# Editing a nanobody against a RelE/ParE family toxin

The target is a RelE/ParE family toxin from a type II toxin-antitoxin system. Its site for the binder, a nanobody, spans a helical stretch and the neighbouring strands and loops.

Target sequence: MSYKVEYTSKARKDLKKLPLDITQGIILSINSIKIDPYSYVKKIKGTKNHPLYTHRVGEHRVILDIEDDRLLIIST

Starting nanobody: EVQLVESGGGLVQAGGSLRLFCAASGFTVSNSFTAWLRQAPGKRREWVALITPGGNTDYAKSVKDRFTISRDNAKNTVSLQMNSLKPEDTAIYFCAKVNIGSPDKPASWGQGTQVTVSS

In silico complex, binder last:
């Protein structure tokens, strides 16, 4: 069972600012991990009842929320 | 040195089938995330199909149920079987190794192979 990927307005705005090759790399990386995202993310320390996660893509870090069957991309 | 070389492209009539191959070197396909992407004239490059180290696959909605990604671990190749081809599938097709968890570039790309689907 695969997670459904969604992007916030901030995430879309962040991606528009990046070079095309980097943007495509980020999208491809997210699609690669969405079957088992917990294996490829790190939990952000200090988060409380609703932890957030990071995923490295080259020199970039993707901030994301994982909930039920949704993988929400918050920022890059 | 990671290299990917695509082959098998060509001209095919709508409704036909074509199989693309990606010869990989410098890494083992069975332990890697690999993908097919395509770029149609005047459009952005888009992902098409993906296979994980565990053998799980995923597809873009536009090609789901028509395209099948697979790999041959003995030959270290990845393939894309394309059935029920449409003129909209006309594009240069690229094979990619996705670099997960690495500070290096996000992906390594091949040079692509042209697929042309005529009416």
């Amino acid at each position: 069972m695969s997670y459904k990927v969604e992007y916030t307005s901030k995430a879309r705005k962040d991606l528009k600012k990046l070079p095309l090759d980097i943007t495509q790399g980020i999208i491809l990386s997210i699609n690669s991990i969405k079957i088992d995202p917990y294996s490829y993310v790190k939990k952000i320390k200090g988060t409380k009842n609703h932890p957030l996660y990071t995923h490295r893509v080259g020199e970039h870090r993707v901030i994301l929320d994982i909930e039920d069957d949704r993988l929400l991309i918050i920022s890059t | 040195e990671v290299q990917l070389v695509e082959s098998g492209g060509g001209l095919v009539q709508a409704g036909g089938s074509l199989r693309l191959f990606c010869a990989a070197s410098g890494f083992t396909v069975s332990n890697s995330f690999t993908a097919w992407l395509r770029q149609a004239p005047g459009k952005r490059r888009e992902w098409v199909a993906l296979i994980t180290p565990g053998g799980n696959t995923d597809y873009a909605k536009s090609v789901k149920d028509r395209f099948t990604i697979s790999r041959d671990n003995a030959k270290n190749t990845v393939s894309l079987q394309m059935n029920s081809l449409k003129p909209e599938d006309t594009a240069i097709y690229f094979c990619a190794k996705v670099n997960i968890g690495s500070p290096d570039k996000p992906a390594s790309w091949g040079q692509g192979t042209q697929v042309t689907v005529s009416s």

Numbering runs sequentially along each chain, without an antibody scheme. Every structure is a model, and every verdict on binding is a prediction drawn from the modelled interface, with nothing measured. Each mutant is made from the best design so far, initially the starting nanobody.

## F33Y

Problem: Binder F33, in CDR1, rests against target S32 and Y40. What happens when F33Y adds a hydroxyl to its ring?

Solution: Predicted binding is weaker, and F33 stays. The mutant cannot be placed reliably on the target, so its contacts are unknown. The hydroxyl may lack room or a hydrogen-bond partner.

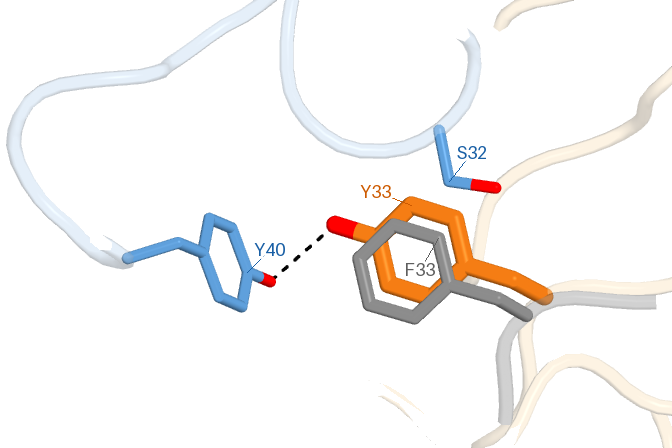
F33Y beside target S32 and Y40, with the old side chain gray, the new one orange and target residues blue. These views use one predicted model apiece and draw its polar contacts as dashes; some don't hold up in repeat predictions, and the text doesn't count them.

## D58N and I100L

Problem: Binder D58, in CDR2, forms a salt bridge with target K34, while binder I100, in CDR3, touches target S29, I33 and Y40. How do D58N and I100L fare together?

Solution: The calculation disfavors the pair, and both are dropped. No dependable arrangement emerges. Losing the charge or moving the side-chain branch could each matter, and this mutant cannot separate them.

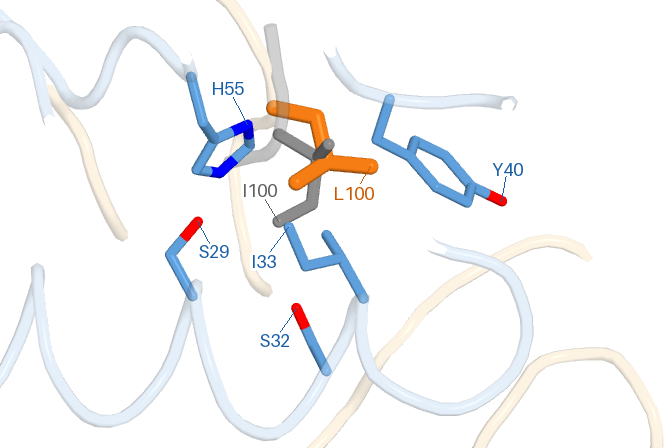
I100L among target S29, S32, I33, Y40 and H55.

## P106I

Problem: In CDR3, binder P106 lies against target I22, G25 and V57. What does P106I do by trading the ring for a branched hydrocarbon?

Solution: Predicted binding is about the same, so the edit is not kept. Isoleucine meets the same residues, suggesting that either side chain suits this nonpolar patch. Elsewhere, the backbone hydrogen bond from binder R45 to target Q24 disappears.

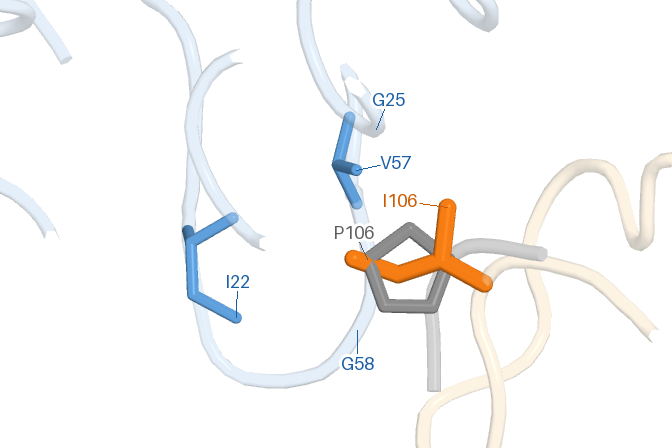
P106I with target I22, G25, V57 and G58.

## S102D

Problem: Binder S102, in CDR3, shares a backbone-to-backbone hydrogen bond with target G58. What follows when S102D introduces a negative charge?

Solution: The mutant is disfavored by the calculation and set aside. Its placement is uncertain, but a carboxylate may be costly to draw out of water where the backbones meet.

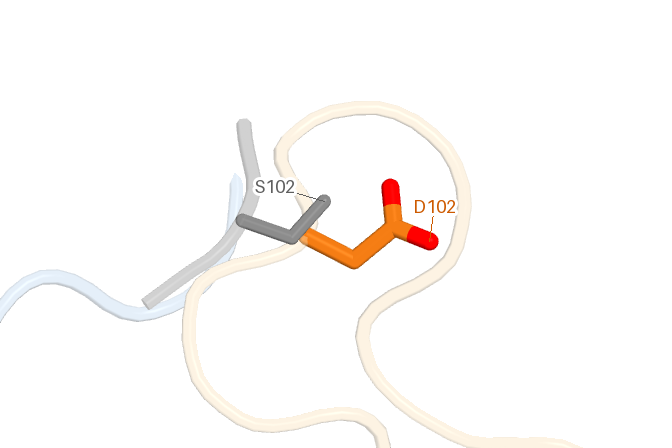
S102D, with no target residue near enough to be drawn.

## K105R

Problem: Binder K105, in CDR3, has no consistent contact with the target. Does K105R, with its broader positive group, change anything?

Solution: Predicted binding is essentially unchanged, and lysine stays. Arginine finds no lasting partner either, which probably explains the indifference.

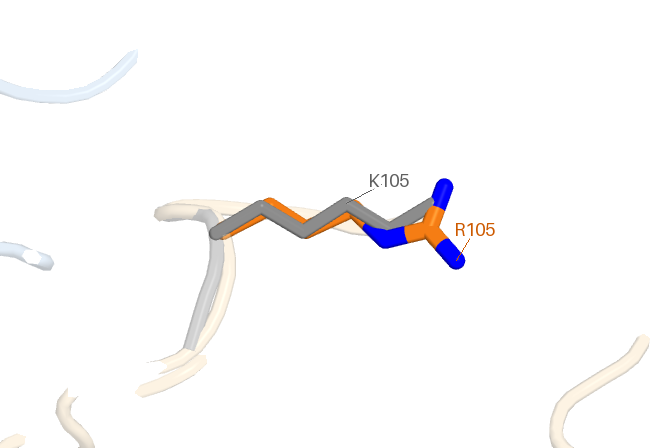
K105R, with no target residue within drawing range.

## V98I

Problem: Binder V98, in CDR3, leans on target L28. V98I adds a carbon. How does the calculation respond?

Solution: It disfavors the edit, so valine remains. The model yields no trustworthy complex; perhaps space against the helix is too tight for a longer branch.

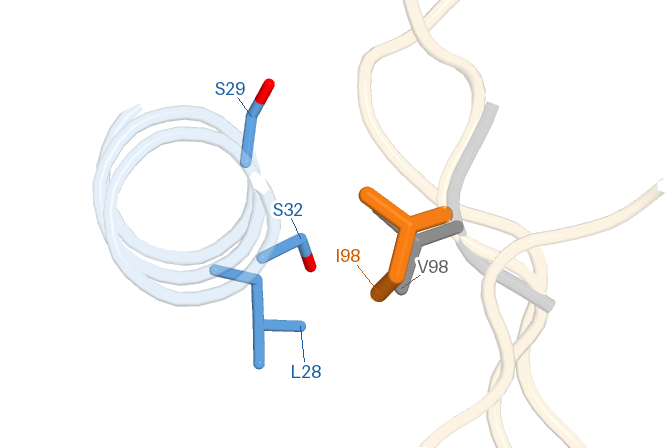
V98I near target L28, S29 and S32.

## S102P

Problem: S102P puts a rigid ring where the binder's CDR3 backbone bonds to target G58. What is the effect?

Solution: Predicted binding holds about level, and serine is retained. Proline gives up that bond and touches target R56, while binder P106 reaches target I26. Binder I100 leaves target S29 and I33, and binder R45 loses its bond to target Q24. Gains may offset losses, so the bond at position 102 appears replaceable.

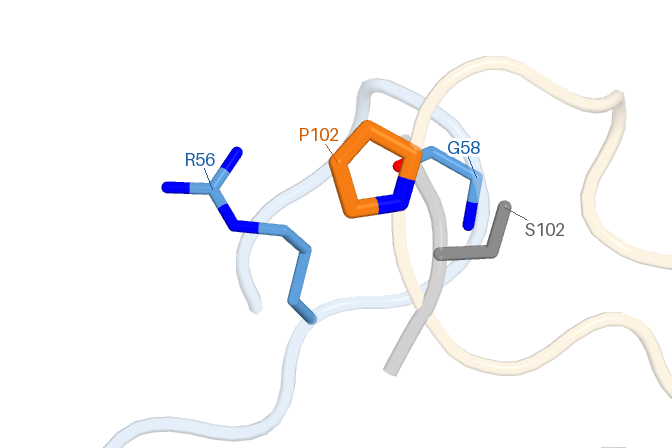
S102P with target R56 and G58, the old binder overlaid on the new pose.

## P106S

Problem: P106S brings a small polar side chain to the CDR3 position touching target I22, G25 and V57. Which way does the prediction go?

Solution: The calculation has no clear preference, and proline stays. Serine keeps only the contact with target G25. The contacts do not explain why this costs so little.

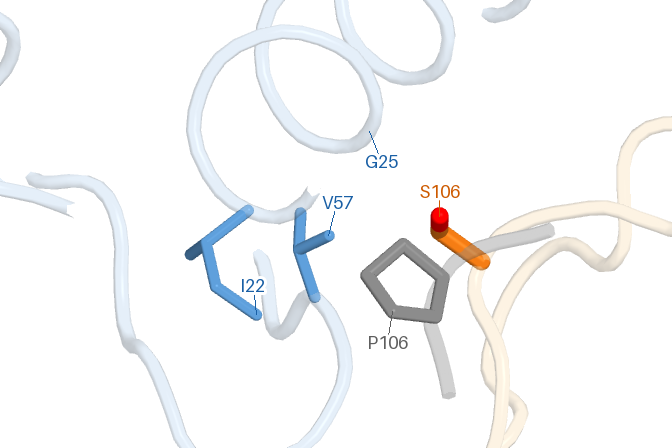
P106S beside target I22, G25 and V57.

## D58L

Problem: D58L replaces the CDR2 aspartate paired with target K34 by a nonpolar residue of similar size. What results?

Solution: Predicted binding is weaker, so aspartate is kept. No reliable pose is found. Leucine cannot form a salt bridge, and neither can the asparagine tried earlier, which suggests that the charge matters.

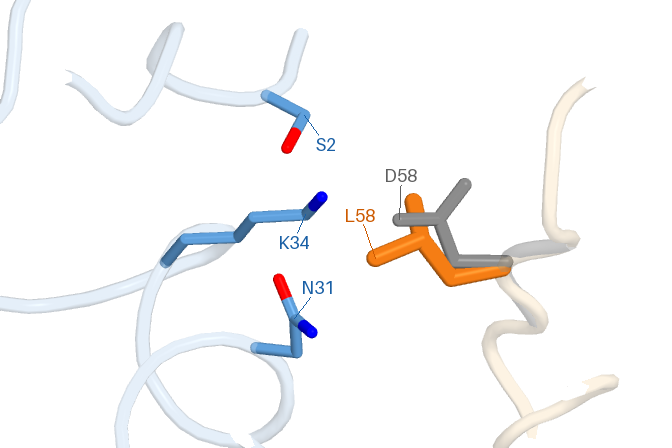
D58L overlaid on the earlier design's pose, with target S2, N31 and K34.

## D104L

Problem: Binder D104, in CDR3, only grazes target G58. What comes of making it hydrophobic with D104L?

Solution: Predicted binding is much as before, and the edit is left behind. Leucine reaches target L28. In the binder framework, R44 meets target L20, and W47 gains contact with target I27 and a backbone hydrogen bond to target Q24. However, binder F33, R45 and I100 lose their links to target Y40, Q24 and S29, respectively. The interface seems to shift without net benefit.

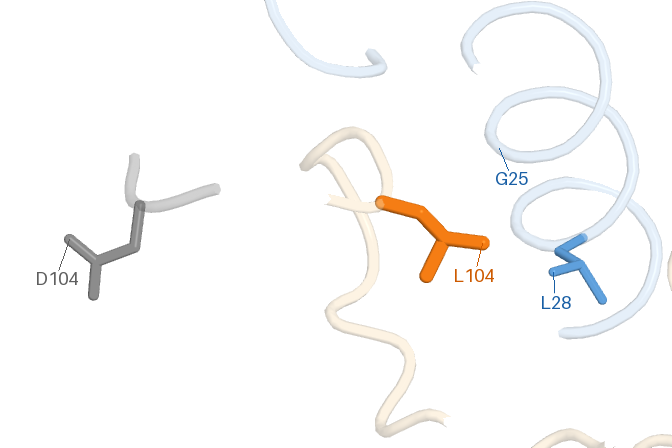
D104L with target G25 and L28, the old binder overlaid on the new pose.

## F33Y and P103S

Problem: Binder F33 contacts target S32 and Y40, while binder P103, in CDR3, brushes target R56, G58 and E59. What does pairing F33Y with P103S give?

Solution: The pair is disfavored by the calculation and discarded, with no convincing placement. F33Y was disfavored alone and could account for this, so we learn little about P103S.

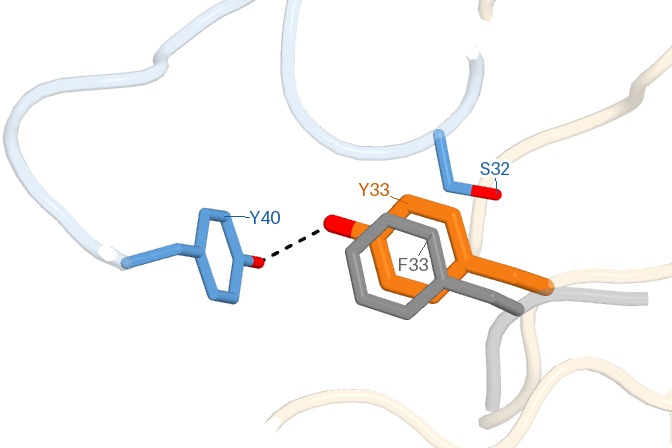
The F33Y edit of this pair, with target S32 and Y40.

## L50H

Problem: Binder L50, in CDR2, sits against target N31 and S32. How does L50H, a polar ring, do beside these polar residues?

Solution: Predicted binding weakens, and leucine stays. The new contacts cannot be read with confidence. Histidine needs well-aligned hydrogen bonds to repay its burial, and leucine may simply fit this space better.

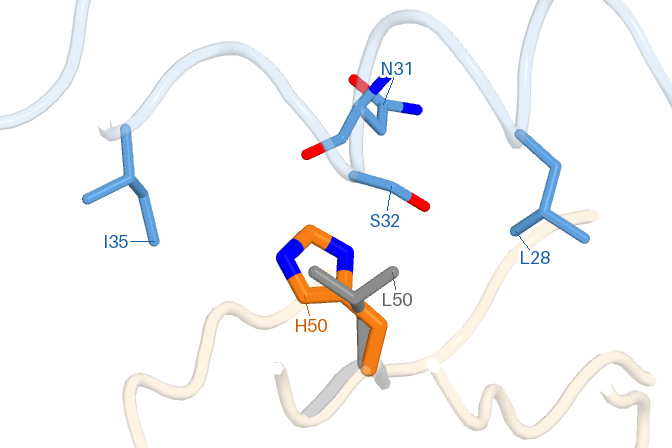
L50H overlaid on the earlier design's pose, with target L28, N31, S32 and I35.

## I100Y

Problem: I100Y places an aromatic ring at the CDR3 position touching target S29, I33 and Y40. What do you expect?

Solution: The calculation disfavors it, leaving isoleucine in place. Without a secure pose, crowding is only a guess. A preference for isoleucine's shape would also fit the earlier pair containing I100L.

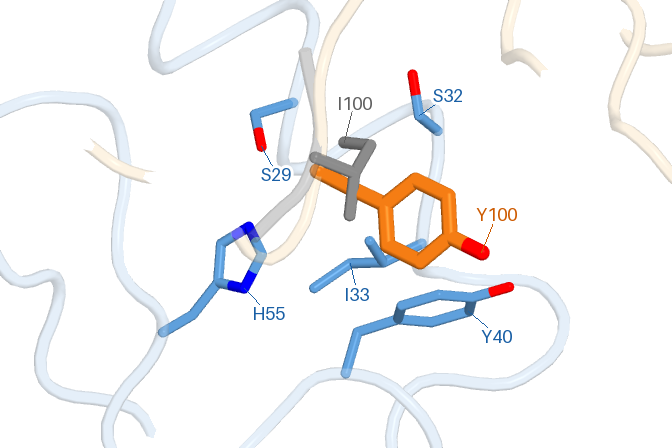
I100Y overlaid on the earlier design's pose, with target S29, S32, I33, Y40 and H55.

## A107L

Problem: Binder A107, in CDR3, scarcely reaches target L28. What happens when A107L lengthens the side chain?

Solution: Predicted binding is stronger, and this becomes the best design so far. Leucine lies against target Q24, G25 and L28. In the framework, binder L37 gains target Q24, and binder W47 moves from target N31 to L28. Since target G25 has no side chain, it probably leaves a hollow on the helix that leucine can fill.

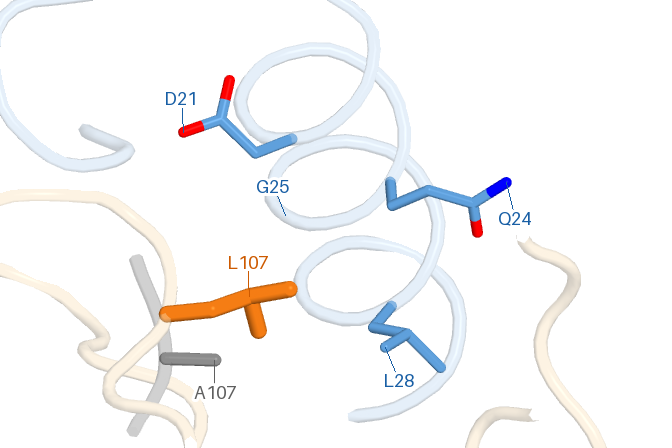
A107L with target D21, Q24, G25 and L28.

## D104G and P106I

Problem: In CDR3 of the A107L design, binder D104 skims target G58 and E59, and binder P106 touches target I22, G25 and V57. How do D104G and P106I fare together?

Solution: The pair is favored by the calculation and carried forward. The backbone of binder G104 hydrogen-bonds to target E59, and binder I106 keeps proline's partners. Binder W47 gains target I27, while binder L37 loses target Q24. Added flexibility, or relief of repulsion with target E59, may help the loop settle. P106I alone was neutral, but on a different background, so neither edit can claim the credit.

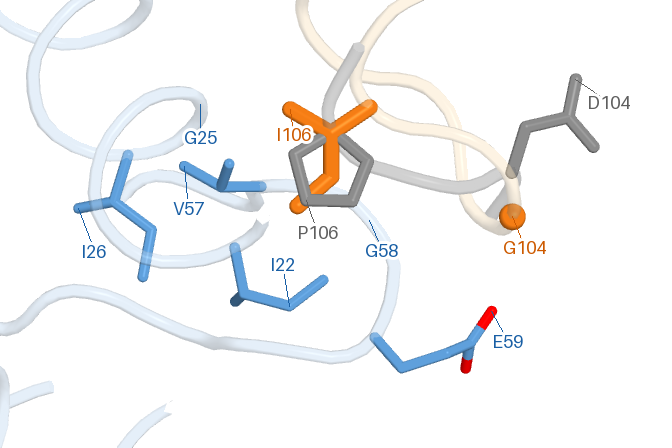
D104G and P106I with target I22, G25, I26, V57, G58 and E59.

## T52S and G101W

Problem: Binder T52, in CDR2, lightly touches target S32, as binder G101, in CDR3, does target R56. T52S removes a methyl and G101W adds a large ring system. What is the combined effect?

Solution: Predicted binding is far weaker, and neither edit is kept. No credible complex is obtained. Tryptophan may crowd the loop or forbid a bend that glycine allows, although T52S could contribute too.

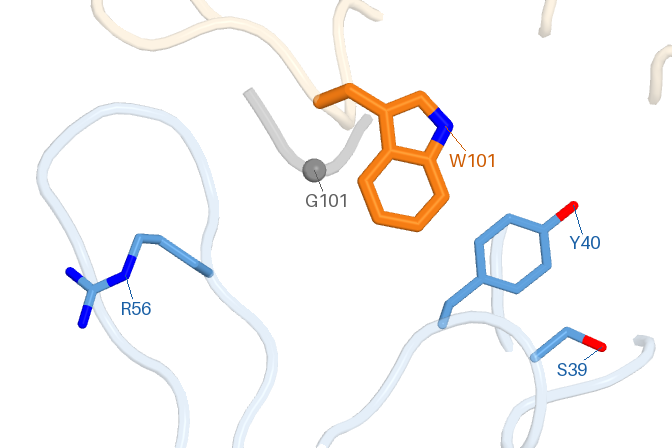
G101W near target S39, Y40 and R56.

## P103S

Problem: Binder P103 makes only glancing contact with target R56, G58 and E59. What does P103S alone do in the current CDR3?

Solution: Predicted binding is stronger, and the edit is kept. Serine's own contacts remain just as faint. Binder N99 gains a backbone-to-backbone bond with target G58, and binder T52 and V98 meet target S32 and S29, respectively. Binder I100 leaves target I33. Binder G104 loses its earlier hydrogen bond to target E59, though their backbones are bonded in the resulting model. Removing proline plausibly lets neighbouring residues seat better.

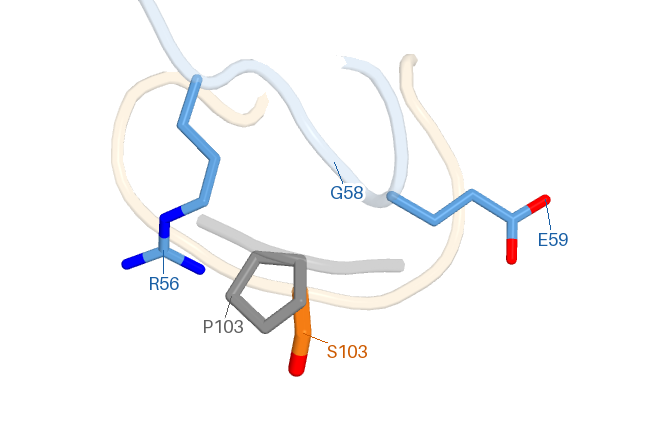
P103S beside target R56, G58 and E59.

## What this target wants from a binder

The best design overall carries P103S, D104G, P106I and A107L. Its predicted binding is far stronger than that of the start, with moderate confidence in the modelled interface.

Final nanobody: EVQLVESGGGLVQAGGSLRLFCAASGFTVSNSFTAWLRQAPGKRREWVALITPGGNTDYAKSVKDRFTISRDNAKNTVSLQMNSLKPEDTAIYFCAKVNIGSSGKILSWGQGTQVTVSS

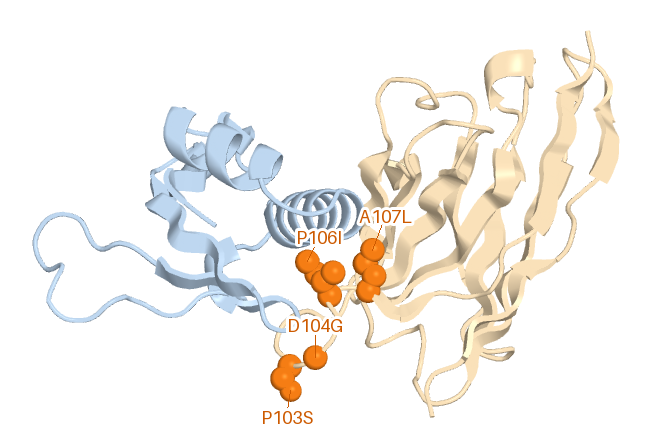
The final complex, with the target pale blue, the binder pale orange and side chains that differ from the start as orange spheres.

The predictions favor a binder that covers the helix around target G25, L28 and S32 with closely fitting nonpolar side chains. On the binder, that means phenylalanine at 33, leucine at 50 and 107, valine at 98 and isoleucine at 100, supported by framework W47 and W109. They also favor a negative charge at binder position 58, opposite target K34. Binder I106 covers the patch around target I22, I26 and V57, although that position tolerates proline and serine in the starting background.

Along target R56, G58 and E59, the favored design uses backbone hydrogen bonds from binder N99, G101, S102 and G104, with small, uncharged residues from 101 to 104. The predictions argue against aspartate at binder position 102, losing the charge at 58, and the bulkier or more polar replacements tried at 33, 50, 98 and 100. Bulk at 101 is suspect as well, though it is tested only alongside another edit.